A tryptophan, flanked by a tyrosine and a histidine, lay at the heart of the site on the target, 1-acyl-sn-glycerol-3-phosphate acyltransferase from Streptosporangiales.

Target sequence: MNGALLRRYLWRTAFACNGGLRVEGTVPDGPCVVVANHSSHADTAALLAALPARRRPVVAAAADYWFAGPLRSLVCRTLVAGFPVRRGGGGSADLAHAVRLLEGGRIVVVFPEGTRSRDGRVGAFRSGAARVAEKAGVPIQPVTIQGTSEVLPVHGRVRRGQVLVRFNRPVHDLESAHDLIEADIS

Starting binder: DDELDELLRIARDNLRRAQRALRRSDGSPEGRRRALHTFLFDLAVDIFYDFARRDGGDPSSPFAFFFD

Computed backbone of the complex, before any changes:
């Protein structure tokens, strides 16, 4: 609880000091699966700055990378509230873990493209986020993130710039989520 | 250990920035608190971004999605 408040404060302050963070739409009030477009590592930070701390949001993080050693694990757990998900197949166990987090009243964040976009367009969404939401009985919360690729490009240093996080209407399918996010970006 | 060396480099660079900010401040308790606040926040940000970039690649992301 206190960690989620401190983490939100960290990232809100970081963006405020680096060009600003604008949040539009209605933040979610209950547990949900947040799905967002992904173009920058700053996307995770932007979502943590915008999401309600009382829902103790957690981020699906690559187990093979972030949880390979104690230092990376500490950074992931403390700075971005990451929990381990296996990129190469953790199947039903990883899905069940995400469902338990949602049943505990938390928000679970997923980047369903599986990669960062290089051209700014929204790629195809993998189906796993919808399966998690369905099994947990929670909505999908589409979120559009803009400006992060300019703040933290794939290559290069952190730059000043404004970031926008827009909460779209909740939905119950990934096609609707994709369309809402794509409409915001295009 | 490359990760530890890089962490120490980030910490050193952030400390130098905080020291420069303190020298430019008026020395007040508010100025000192602001410099410390900036140091801690910049350190956290730089550590996270550096570690996130070390995952093997462009355009991969170390933030995962669920497979079927």
């Amino acid at each position: 609880m206190n960690g989620a408040l401190l983490r939100r404060y960290l990232w809100r302050t970081a963006f405020a000091c680096n060009g600003g963070l604008r949040v539009e739409g209605t933040v979610p009030d209950g547990p949900c699966v947040v799905v967002a477009n992904h173009s920058s590592h700053a996307d995770t930070a932007a979502l943590l700055a915008a999401l309600p701390a009382r829902r103790r949001p957690v981020v699906a993080a690559a187990a093979d990378y972030w949880f390979a050693g104690p230092l990376r694990s500490l950074v992931c757990r403390t700075l971005v509230a990451g929990f381990p998900v296996r990129r190469g197949g953790g199947g039903s166990a990883d899905l069940a873990h995400a469902v338990r987090l949602l049943e505990g009243g938390r928000i679970v964040v997923v980047f369903p493209e599986g990669t960062r976009s290089r051209d700014g367009r929204v790629g195809a969404f993998r189906s796993g986020a919808a399966r998690v939401a369905e099994k947990a009985g929670v909505p999908i919360q589409p979120v559009t993130i803009q400006g992060t690729s300019e703040v933290l490009p794939v290559h290069g240093r952190v730059r000043r710039g404004q970031v926008l996080v827009r909460f779209n209407r909740p939905v119950h399918d990934l096609e609707s989520a994709h369309d809402l996010i794509e409409a915001d970006i295009s | 250990d490359d990760e530890l060396d890089e962490l120490l480099r980030i910490a050193r660079d952030n400390l130098r920035r905080a020291q420069r900010a303190l020298r430019r401040s008026d020395g007040s308790p508010e100025g000192r608190r602001r410099a410390l606040h900036t140091f801690l926040f910049d350190l956290a940000v730089d550590i996270f971004y550096d570690f996130a970039r070390r995952d093997g690649g462009d355009p991969s992301s170390p933030f995962a999605f669920f497979f079927d």

The 68-residue minibinder met target W66 and its surroundings through two helices and a C-terminal loop. All structures and outcomes here were computed, with each predicted complex judged at its interface, and none was measured. Each step altered the best design so far, called the parent sequence.

## Step 1: R53F/R54P

In the binder's second helix, R53 hydrogen-bonded to the backbone of target G156, while R54 grazed target Y65. With R53F/R54P, the modelled interaction became far weaker, and no reliable pose emerged. Phenylalanine cannot supply that bond, and proline may have distorted the helix.

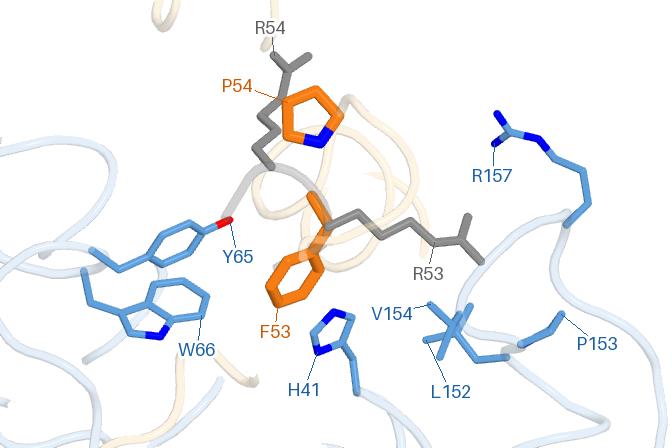
R53F/R54P near target H41, Y65 and P153, with old side chains gray, new ones orange and target residues blue. Here and below, any dashes link polar atoms that lie close in one sampled model; some don't hold up in repeat predictions, and the text doesn't count them.

## Step 2: E3A/F51Y

E3, in the first helix, formed a salt bridge with target R72. F51, in the second, packed against target W66, L71, R72 and V75. E3A/F51Y was far inferior by the score and could not be placed confidently. The missing charge or a hydroxyl in a largely nonpolar patch could have been responsible.

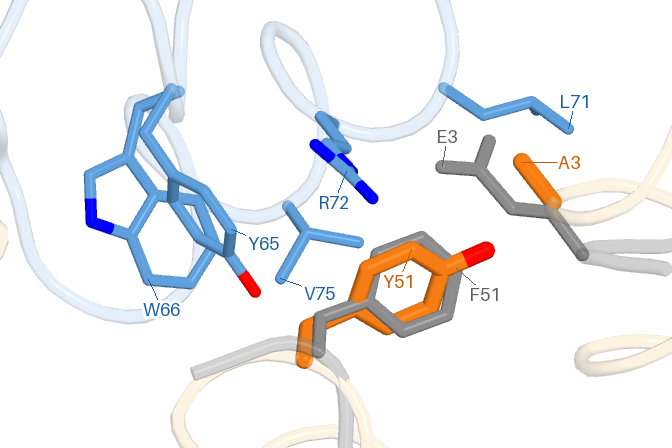
E3A/F51Y with target W66, L71, R72 and V75.

## Step 3: F48M

F48M replaced a second-helix ring lying against target W11, W66 and V80. By the model, this variant was less likely to bind, and its pose was uncertain. Flexible methionine probably filled the aromatic surroundings less well.

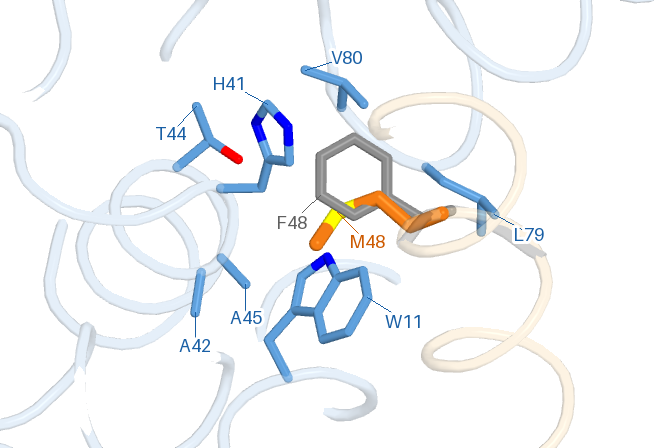
F48M with target W11, H41 and V80.

## Step 4: A44G/A64L

Helical A44 touched target L10, and loop residue A64 touched target A61 and V85 and made a backbone bond to target A60. A44G/A64L weakened the modelled interaction. G44 made little contact, and L64 lay against target G114 instead. Glycine may have loosened the helix, or leucine displaced the loop.

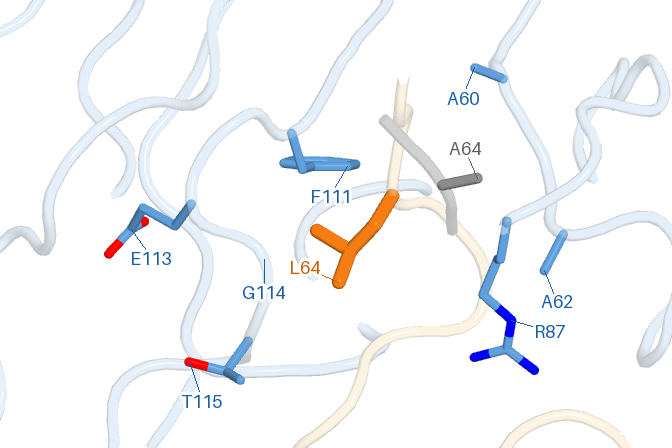
A64L with target A60, F111 and G114.

## Step 5: F51N/F67I

F51N/F67I changed the ring beside target W66 and a loop ring resting on target R87 and G88. The result was far inferior by the score, with no dependable pose. Small, polar asparagine was plausibly a poor match for the hydrophobic patch, although its effect was not isolated.

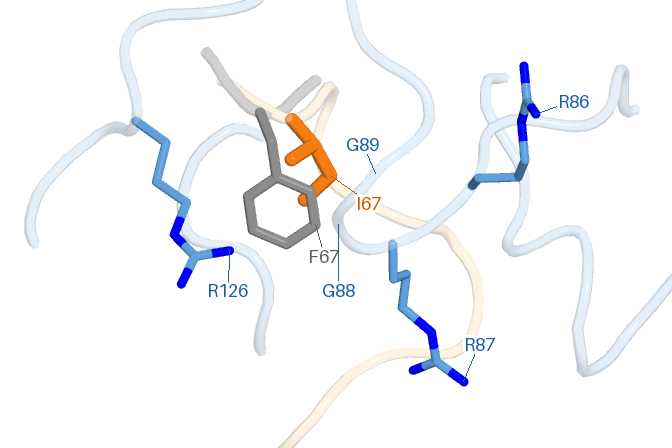
F67I with target R87 and G88.

## Step 6: R53P/D55S

R53 bonded to target G156, and loop residue D55 touched target Y65 and formed a salt bridge with target R87. R53P/D55S made binding much less likely, by the model. No pose was trustworthy, perhaps because both polar links were removed and proline strained the helix end.

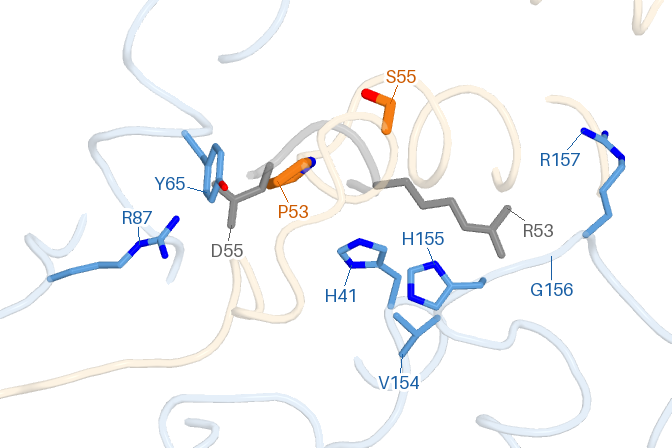
R53P/D55S with target Y65, R87 and G156.

## Step 7: D55Y/F65L

D55Y/F65L replaced the aspartate paired with target R87 and a loop ring lying on target G114 and R126. The modelled interaction grew stronger, and this became the parent sequence.

Y55 packed against target Y65 and R87 and hydrogen-bonded to both. L65 settled onto target A60, A61, A62 and V85, with a backbone bond to target F111. Binder F67 moved into the pocket around target V85, A98 and V132 that binder F66 had occupied. This rearrangement may have improved the fit, but neither replacement could be credited alone.

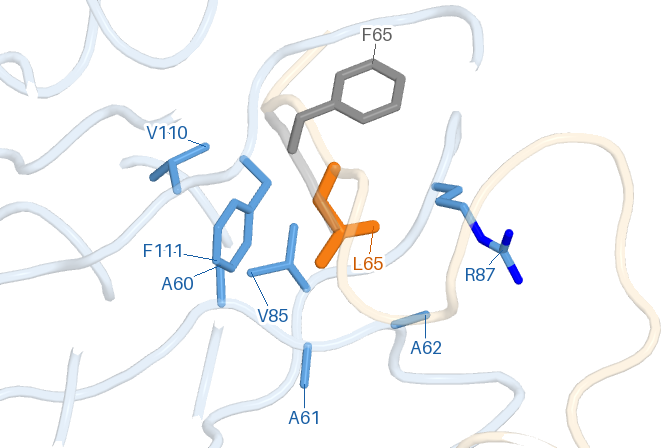
F65L with target A60, A61, A62, V85 and F111.

## Step 8: D68N

The binder's terminal D68 now only brushed target G88 and R131. D68N left the modelled interaction essentially unchanged and was not kept. N68 made a backbone hydrogen bond to target R131, and the side-chain charge appeared to matter little.

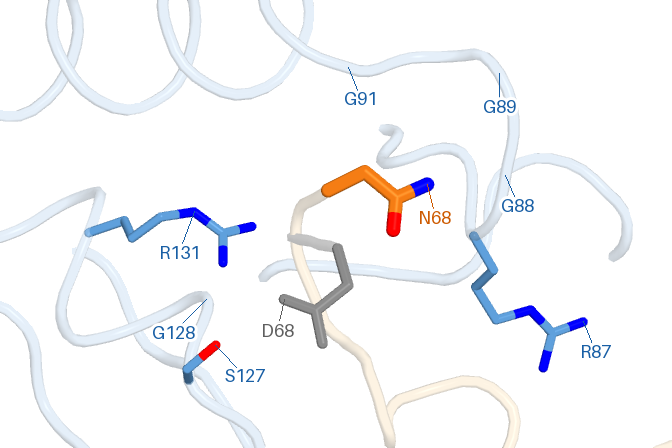
D68N with target G88 and R131.

## Step 9: A52Q/F67H

Helical A52 sat against target H41 and W66, while F67 filled the pocket lined by target V85, L95, A98 and V132. A52Q/F67H was inferior by the score. Q52 kept its neighbours and added hydrogen bonding to target H41, but H67 left the pocket. Lost hydrophobic burial probably outweighed the new bonds.

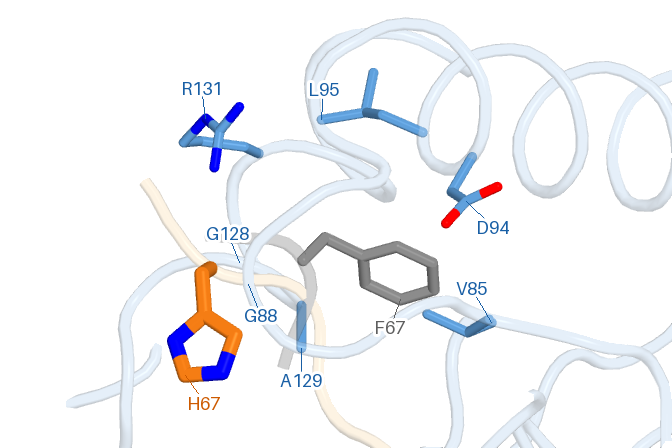
F67H with target V85, L95 and R131.

## Step 10: F51N/R54K

F51 still lay between target W66 and V75, and R54 scarcely reached target Y65. After F51N/R54K, the model rated binding far less likely and found no convincing pose. Since the lysine replacement was conservative and peripheral, loss of the ring was the likelier cause.

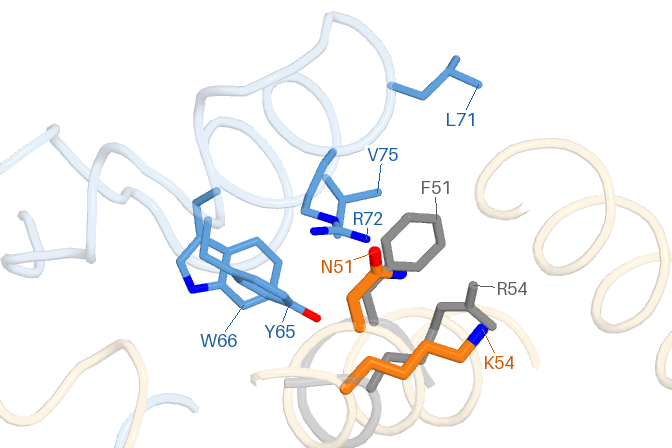
F51N/R54K with target Y65, W66 and V75.

## Step 11: E3P/A64G

E3P/A64G altered the partner of target R72 and an alanine now in slight contact with target H38 and F111. The modelled interaction weakened. Neither new residue made much contact, and the salt bridge disappeared. That loss or a more flexible loop could explain the decline.

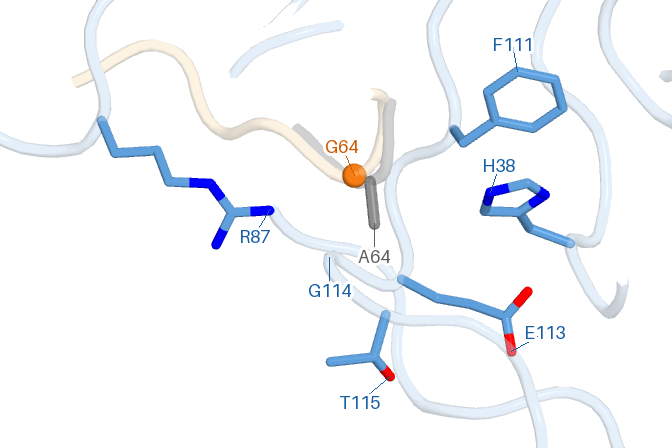
A64G with target H38, F111 and G114.

## Step 12: F41I

F41, in the second helix, packed on target Y9, L10 and T13. F41I proved superior by the score and was carried forward. I41 contacted target L10, T13 and A14, while binder H37 gained contact with target Y9. The smaller, branched side chain apparently let the helices fit together better.

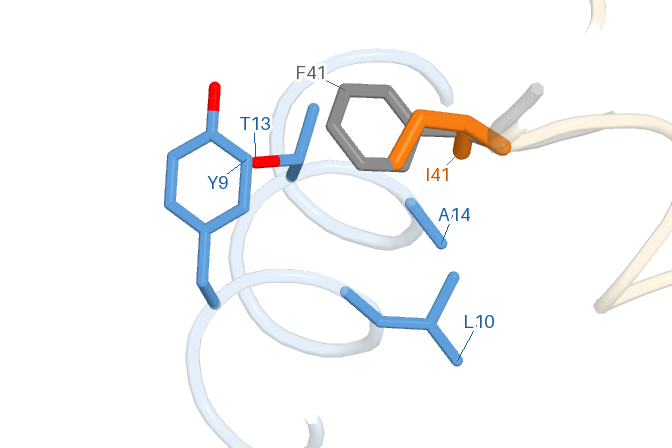
F41I with target Y9, L10, T13 and A14.

## Step 13: F66D

Loop residue F66 rested on target R87, G114 and R126. With F66D, the design was about as likely to bind, by the model, and the parent sequence stayed. D66 still touched target R126 and hydrogen-bonded to the backbone of target G128, suggesting that this polar surface did not require a ring.

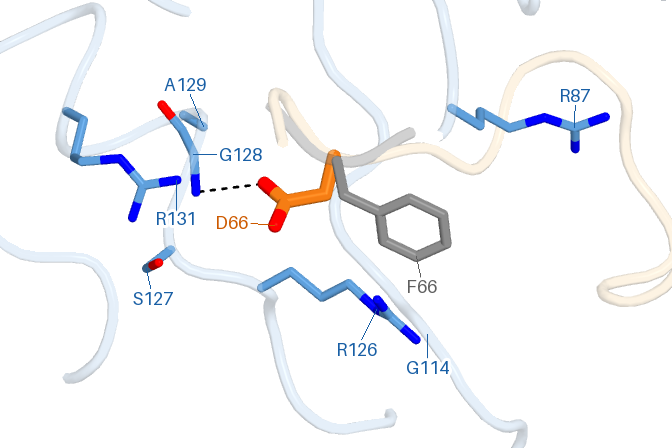
F66D with target R87, R126 and G128.

## Step 14: R53Y/F63V

R53 bonded to the backbone of target P153 and G156. Loop residue F63 nestled among target T44, V59, A61, W66, V80 and F111. R53Y/F63V made the modelled interaction much weaker. Y53 found new contacts at target H41, L152 and V154, whereas V63 retained only target F111. The underfilled pocket was a likely cause, though the arginine's bonds were also lost.

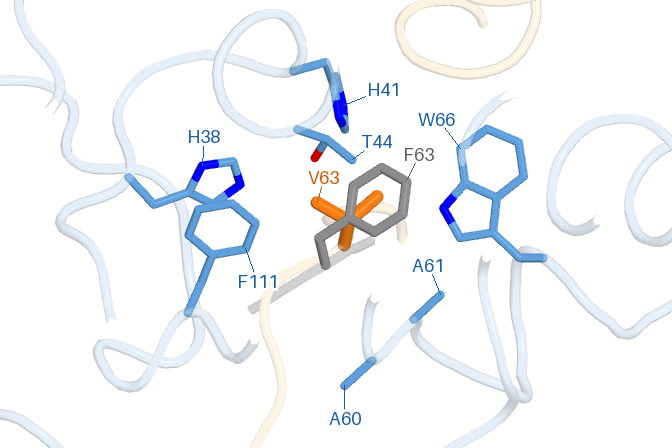
F63V with target T44, A61, W66 and F111.

## Step 15: E3D/Y49V

E3 paired with target R72, and helical Y49 packed on target L152 and V158. E3D/Y49V was more likely to bind, by the model, and became the parent sequence. D3 preserved the salt bridge and, along with binder L4, reached target L71, while V49 kept contact with target L152. Shorter side chains may have eased the fit, but other packing was lost, and the contacts did not clearly explain the gain.

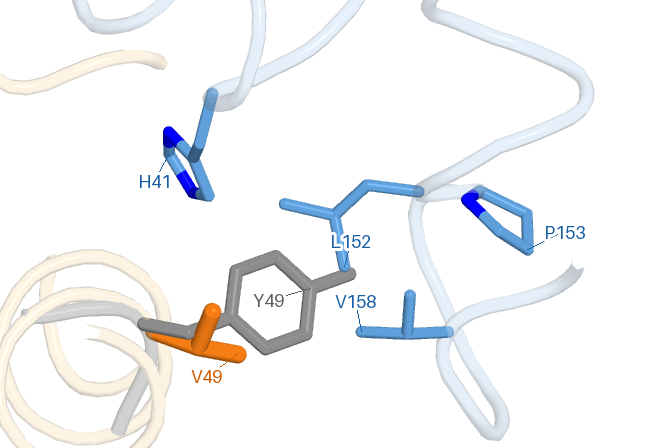
Y49V with target H41, L152 and V158.

## Step 16: R54S/G57D

R54 now lay near the like-charged target R72, and loop residue G57 had no lasting contact. R54S/G57D was on a par with the parent sequence by the score and was not retained. S54 grazed target Y65, and D57 stayed uninvolved. Relief of repulsion and a salt bridge from binder D58 to target R118 may have been offset by packing lost at binder F51 and A52.

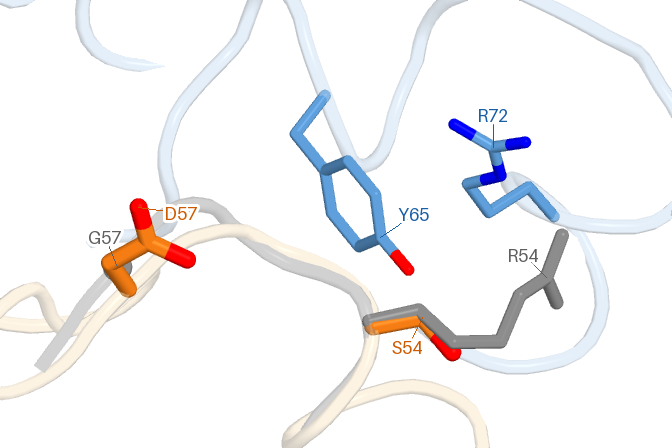
R54S/G57D with target Y65 and R72.

## Final design

The best design came from step 15 and carried E3D/F41I/Y49V/D55Y/F65L. It was far superior to the start by the score, and its interface was predicted with confidence.

Final binder: DDDLDELLRIARDNLRRAQRALRRSDGSPEGRRRALHTFLIDLAVDIFVDFARRYGGDPSSPFALFFD

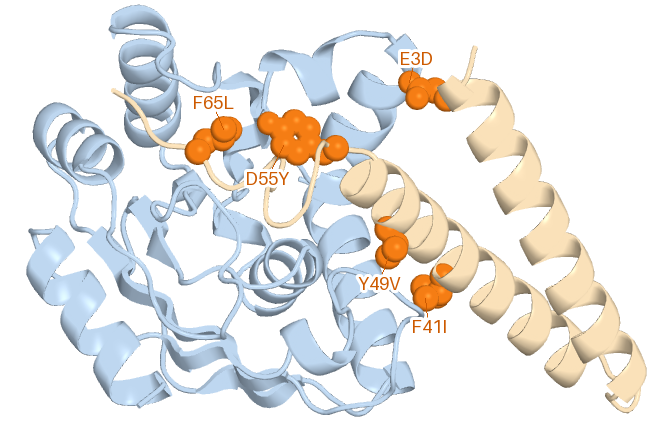
The final complex, with the target pale blue, the binder pale orange and side chains differing from the start as orange spheres.

## What the target favored

The predictions favored phenylalanine at binder positions 48, 51 and 63, around target W11, W66, V75 and V80, and at 67, in the pocket by target V85 and V132. Only position 48 was tested alone. Isoleucine was preferred to phenylalanine at binder position 41. Valine at 49, tyrosine at 55 and leucine at 65 each belonged to a favorable pair of replacements.

The favored polar contacts were an acid at binder position 3, facing target R72, and arginine at 53, bonding to the target backbone. Binder positions 54, 57, 66 and 68 tolerated the polar replacements in steps 8, 13 and 16. The predictions argued against shrinking the pocket-filling rings or making them polar and, less directly, against proline in the helices or glycine at binder positions 44 and 64.